Mutating a minibinder against a transposon-transfer assisting protein

The target was a bacterial transposon-transfer assisting protein, or possibly one domain of it. Its site spanned helices and loops, mixing hydrophobic side chains with polar and acidic ones.

Target sequence: MNITFEERQLMSLYNTGTRVGLIAALEEMRGYLAADETELRELTDNAAAKLRRMSDAEYDALDLFPDFEKEDMDAE

Starting 73-residue binder: SSKKEIKKLYKEFKSKFDKLIKELKEKGYSEEKIKIVKTKEKIFLEQLKQNNSIDFYEFLEKLFKILVKEIKN

This is the structural model for those sequences.
Amino acid sequence: MNITFEERQLMSLYNTGTRVGLIAALEEMRGYLAADETELRELTDNAAAKLRRMSDAEYDALDLFPDFEKEDMDAE
Amino acid sequence: SSKKEIKKLYKEFKSKFDKLIKELKEKGYSEEKIKIVKTKEKIFLEQLKQNNSIDFYEFLEKLFKILVKEIKN
């Protein structure tokens, strides 16, 4: 699946643990966008469309929370 | 951009979240909402740490403004 960098970051920020839940979270967030936030609206719509097209297995493979695993390793 | 600029952007963004969390606590928002913001803070800061650029900082700042609207709704 070809997910852009910004799409992946947006998905990670709104991830709920399920594909359907993430789609719902993005649609809800979309409602808070101001009229002049057209680029972010387009990004959100593109991310949601890709999530709708993928399987739950493909969604799981995105590993949208890998950065939290680094917290355990981040004895930094 | 330099490592010094990365540290500056990280510090500024962390300050935005700390101020938001303090405001929510002072206004009596639920612990559930405050926990959501703390979880988002971890995600935002980690993404900035890994992908630090002015364009990405601006991207995260736009999303931070949306988060404020969502939480205060």

Every structure and effect described here came from computation rather than measurement. All mutations were in the binder, and each mutant was compared with its parent, the best design up to that point.

1. Carrying valine in place of Ile66 in helix 3, the binder was predicted to bind about as well as the parent, which was retained. Valine still reached target Met29 and Leu33, suggesting that isoleucine's extra carbon was dispensable.

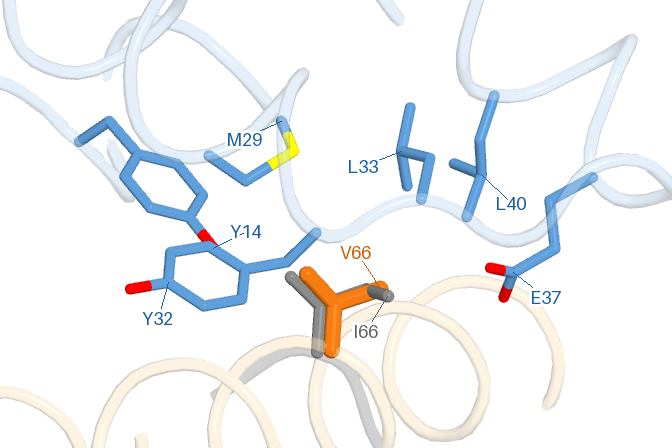
Valine (orange) in place of Ile66 (gray), with target Met29 and Leu33 (blue). The close-ups each come from a single predicted structure, whose polar contacts are dashed; the text goes by what most predictions agree on, which may be fewer bonds.

2. With arginine in place of Lys42, methionine in place of Phe59 and aspartate in place of Glu70, the complex was expected to be less stable. In helix 2, Arg42 lost target Phe68; in helix 3, Met59 only grazed target Leu43, where phenylalanine had packed. The shorter Asp70 hydrogen-bonded to target Tyr32 instead of Tyr14 and lay near target Glu28, possibly causing repulsion.

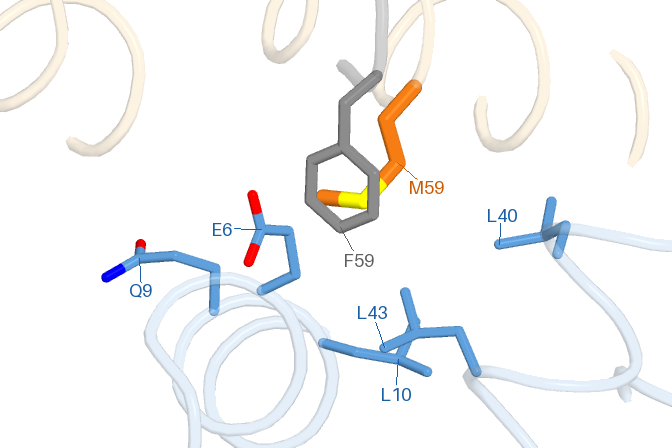
Methionine in place of Phe59, with target Glu6, Leu40 and Leu43.

3. The binder bearing valine in place of Ile66, glutamine in place of Lys69 and leucine in place of Asn73 was predicted to engage less tightly. The parent's Lys69 and terminal Asn73 had hydrogen-bonded to target Tyr32. The mutant could not be placed reliably, but valine's tolerance alone cast suspicion on the other mutations.

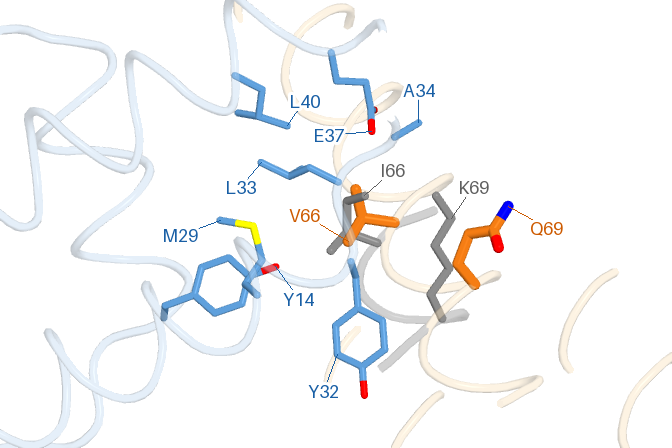
Valine and glutamine in place of Ile66 and Lys69, with target Met29, Tyr32 and Leu33.

4. Carrying valine in place of Ile43 in helix 2, the binder was essentially unchanged in computed binding. Valine kept target Leu13 but lost target Phe65 and Phe68, so those aromatic contacts apparently added little.

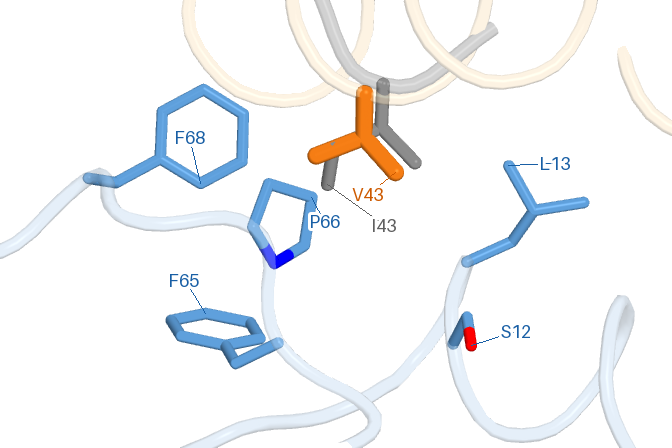
Valine in place of Ile43, with target Leu13, Phe65 and Phe68.

5. With arginine in place of Lys49, glutamine in place of Phe59 and tryptophan in place of Ile66, the modelled complex was far less stable. Its geometry was uncertain. Glutamine removed a ring that had rested on target Leu43, and tryptophan may have crowded target Met29 and Leu33; Lys49 had scarcely touched the target.

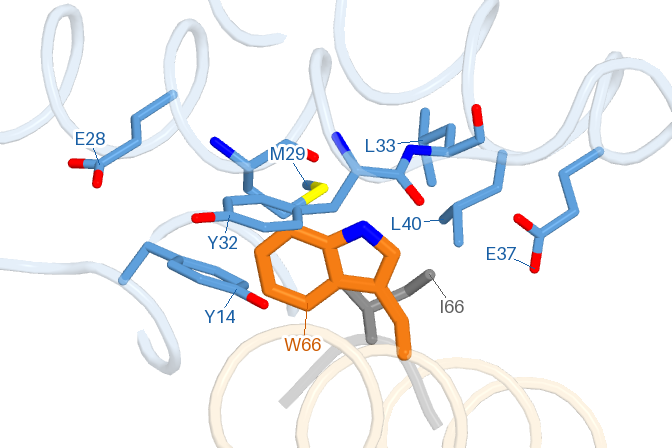
Tryptophan in place of Ile66, overlaid on the parent's pose, with target Met29 and Leu33.

6. The binder bearing histidine in place of Lys49, methionine in place of Ile66 and leucine in place of Asn73 was expected to engage less tightly. Methionine added contacts with target Tyr32 and Leu40, but Leu73 lost the hydrogen bond to that tyrosine, and His49 found no partner. Binder Leu63 also left target Leu10 and Leu40, perhaps displaced by methionine.

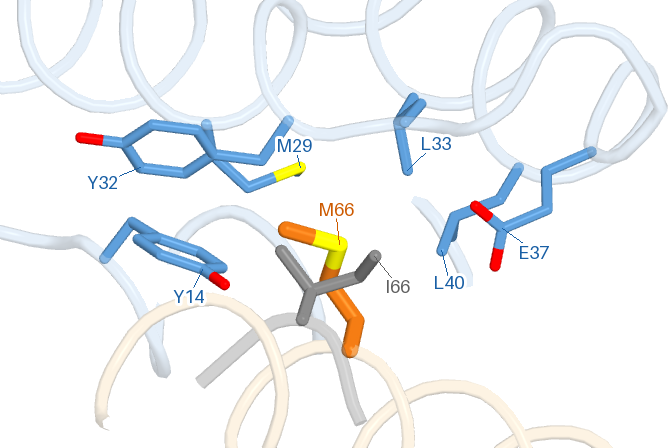
Methionine in place of Ile66, with target Met29, Tyr32 and Leu40.

7. Carrying arginine in place of Glu46, glutamate in place of Leu63, aspartate in place of Glu70 and glycine in place of Asn73, the binder was greatly impaired in predicted binding. No dependable arrangement emerged. Leu63 in helix 3 had nestled among target Leu10, Leu13 and Leu40, where burying a charge was probably costly, although that mutation was not isolated.

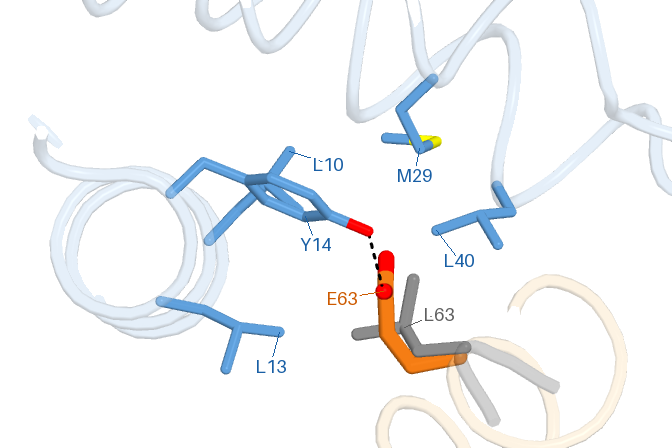
Glutamate in place of Leu63, with target Leu10, Leu13 and Leu40.

8. Once helix 2 acquired glutamate in place of Lys42, valine in place of Gln47 and glutamate in place of Gln50, the complex was computed to be less stable. Val47 traded hydrogen bonding with target Gln9 for packing against target Leu13. Glu42 lost target Phe68, and Glu50 merely brushed target Phe65. Added negative charge may have suited this acidic target poorly.

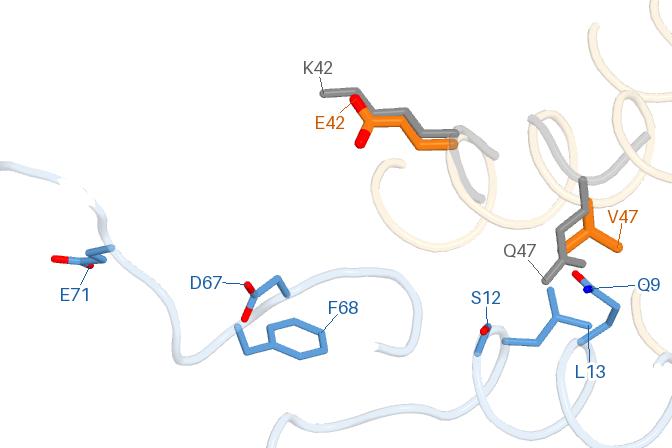
Valine and glutamate in place of Gln47 and Lys42, with target Gln9, Leu13 and Phe68.

9. The binder bearing phenylalanine in place of Leu20, valine in place of Gln47 and arginine in place of Lys69 was predicted to engage more tightly and became the parent. Arg69 kept the hydrogen bond to the backbone of target Tyr32 and added a salt bridge to target Glu37. Val47 left target Gln9 for Leu13 and Phe65, while Phe20 in helix 1 lay outside the interface. The bridge plausibly helped, but the contributions were inseparable.

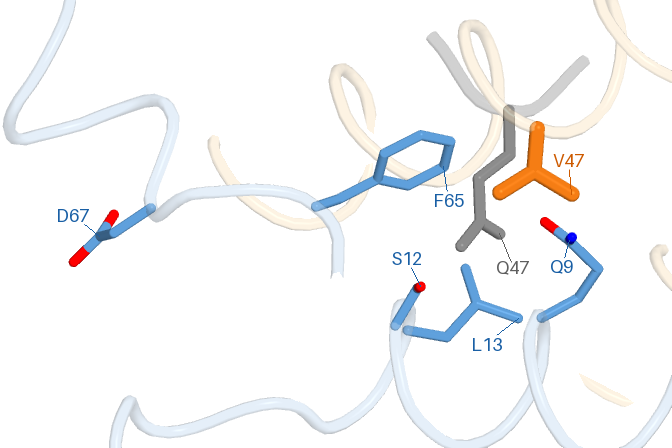
Valine in place of Gln47, with target Gln9, Leu13 and Phe65.

10. Carrying leucine in place of Lys62, valine in place of Leu63 and aspartate in place of Glu70, the binder was severely impaired in modelled binding. Its placement was unresolved. These helix 3 mutations removed a positive charge near target Glu39 and shortened side chains that had reached target Leu10, Leu40 and Tyr14, possibly leaving gaps.

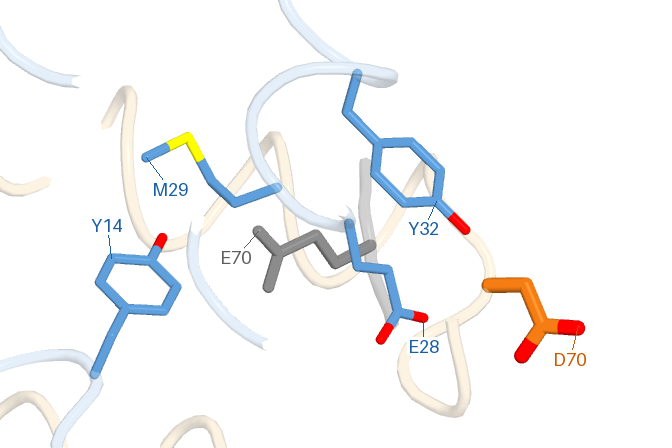
Aspartate in place of Glu70, overlaid on the parent's pose, with target Tyr14, Glu28 and Tyr32.

11. With arginine in place of Lys40, isoleucine in place of Lys42 and lysine in place of Gln50, all in helix 2, the complex was expected to be less stable. Arg40 leaned on target Tyr14 but lacked lysine's hydrogen bond to the backbone of target Leu13, a plausible cost. Ile42 made no lasting contact, and position 50 stayed against target Phe65.

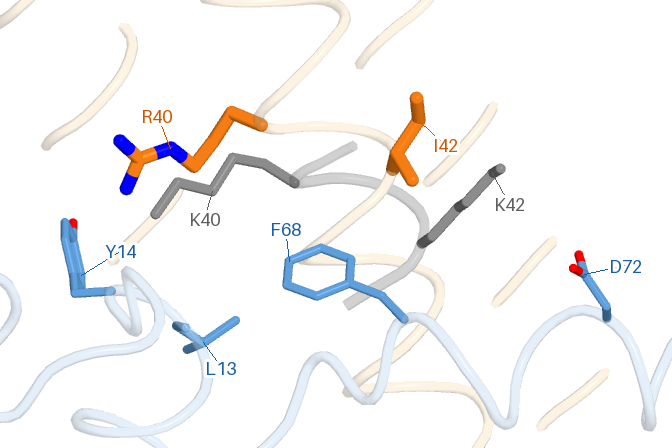
Isoleucine and arginine in place of Lys42 and Lys40, with target Leu13, Tyr14 and Phe68.

12. The binder bearing phenylalanine in place of Leu48 in helix 2 was computed to engage more tightly and became the parent. Neither side chain consistently touched the target. Binder Thr39 newly met target Glu69, but the contacts did not clearly explain the gain.

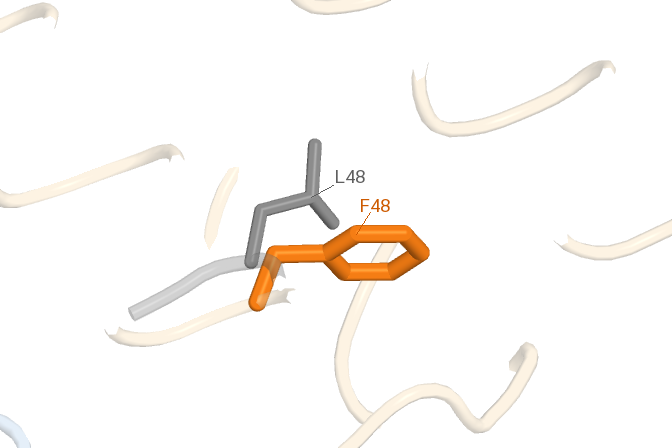
Phenylalanine in place of Leu48, with no target residue close enough to draw.

13. Carrying alanine in place of Glu46, arginine in place of Lys62, valine in place of Ile66 and glutamine in place of Glu70, the binder was improved in predicted binding and became the parent. In helix 2, Ala46 lay against target Pro66 and Phe68 instead of Phe65. Arg62 formed a salt bridge with target Glu39, which the parent's lysine had only skimmed. Val66 added target Tyr32, while Gln70 lost the hydrogen bond to target Tyr14. Shedding negative charge may also have helped.

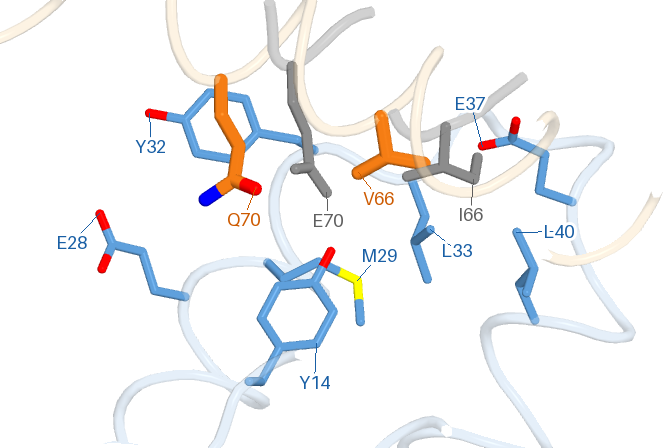
Valine and glutamine in place of Ile66 and Glu70, with target Tyr14, Met29 and Tyr32.

14. With glutamine in place of Asn52, in the loop between helices 2 and 3, the modelled complex was more stable, and this mutant became the parent. Asparagine had grazed target Met73, whereas glutamine had no regular partner. The benefit was perhaps indirect: binder Asn51 gained a hydrogen bond to target Gln9 and binder Lys40 met target Tyr14, although binder Lys49 released target Lys70.

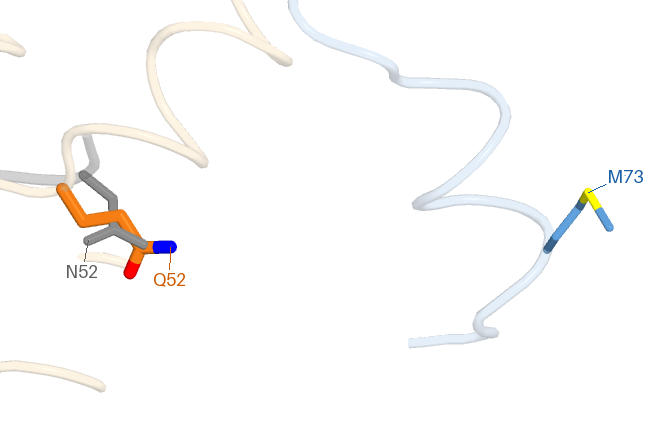
Glutamine in place of Asn52, with target Met73.

15. The binder bearing glutamate in place of Phe44, isoleucine in place of Val47, methionine in place of Phe56 and glutamate in place of Gln70 was expected to engage far less tightly. The binder shifted: Ile47 left target Leu13 and Pro66, and Met56 in helix 3 lost target Gln9. Glu44 in helix 2 set a charge against hydrophobic target Leu13, probably unfavorably. Glu70's restored hydrogen bond to target Tyr14 did not compensate.

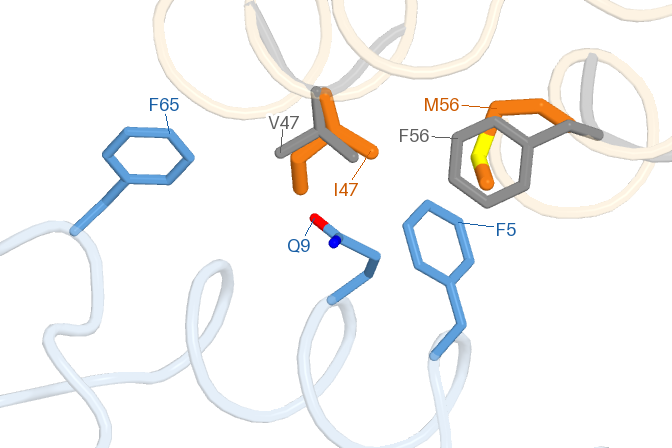
Isoleucine and methionine in place of Val47 and Phe56, with the parent overlaid on the new pose beside target Phe5, Gln9 and Phe65.

16. Carrying alanine in place of Lys40, the binder was greatly impaired in computed binding. Alanine could neither hydrogen-bond to the backbone of target Leu13 nor reach target Tyr14, and binder Leu63 also lost that tyrosine. This lone mutation suggested that lysine anchored helix 2.

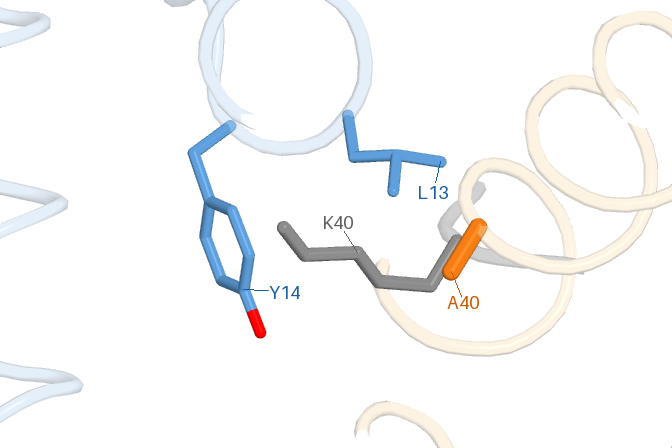
Alanine in place of Lys40, with target Leu13 and Tyr14.

17. With tyrosine in place of Ala46 and phenylalanine in place of both Val47 and Gln70, the complex was predicted to be far less stable. No trustworthy geometry resulted. The parent's smaller residues had fitted against target Pro66, Phe68, Leu13 and Tyr32, so the rings may have lacked room.

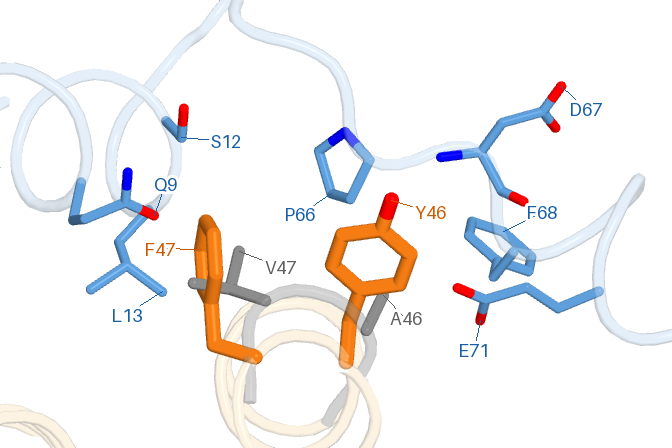
Tyrosine and phenylalanine in place of Ala46 and Val47, overlaid on the parent's pose, with target Leu13, Pro66 and Phe68.

18. The binder bearing valine in place of Ile43 was expected to engage about as tightly as the parent, which was retained. Either side chain touched target Leu13, suggesting again that the smaller one sufficed.

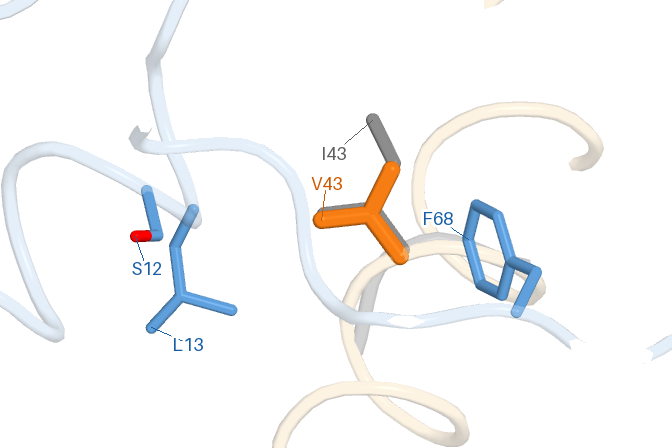
Valine in place of Ile43, with target Ser12, Leu13 and Phe68.

The best design was mutant 14, which also inherited the mutations of mutants 9, 12 and 13. It was predicted to bind far better than the starting binder, with a confidently modelled interface.

Final sequence: SSKKEIKKLYKEFKSKFDKFIKELKEKGYSEEKIKIVKTKEKIFLAVFKQNQSIDFYEFLERLFKVLVRQIKN

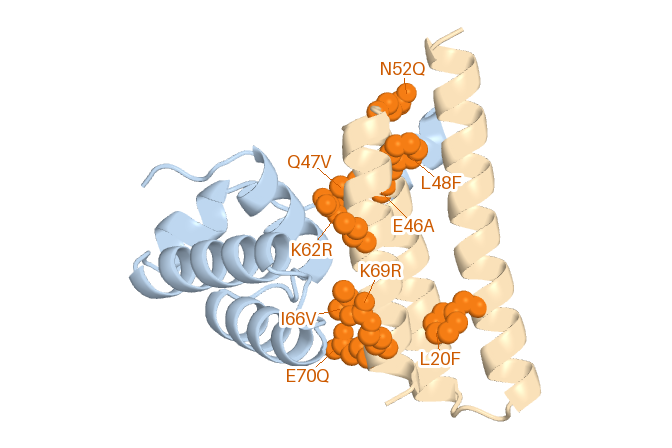
The final complex, with the target pale blue, the binder pale orange and side chains differing from the start as orange spheres.

The predictions favored a hydrophobic binder face edged by polar contacts. In helix 2, Lys40 had the clearest support, bonding to the backbone of target Leu13. Binder Phe44, Val47 and either isoleucine or valine at 43 surrounded that leucine, while small Ala46 met target Pro66 and Phe68. Binder Phe48 and Gln52 each helped without steady target contact.

In helix 3, the favored design used aromatic Phe56 against target Phe5, hydrophobic Phe59 and Leu63 against the target's leucines, and compact Val66 against target Met29 and Leu33. Binder Arg62 and Arg69 paired with target Glu39 and Glu37, while binder Gln70 and Asn73 rested on target Tyr32. The predictions disfavored trimming Lys40 to alanine. Less certainly, because these mutations came in groups, they also disfavored arginine at binder position 40, acids at 44 or 63, aspartate at 70, loss of Phe59 or Asn73, and large rings at 46, 47, 66 or 70.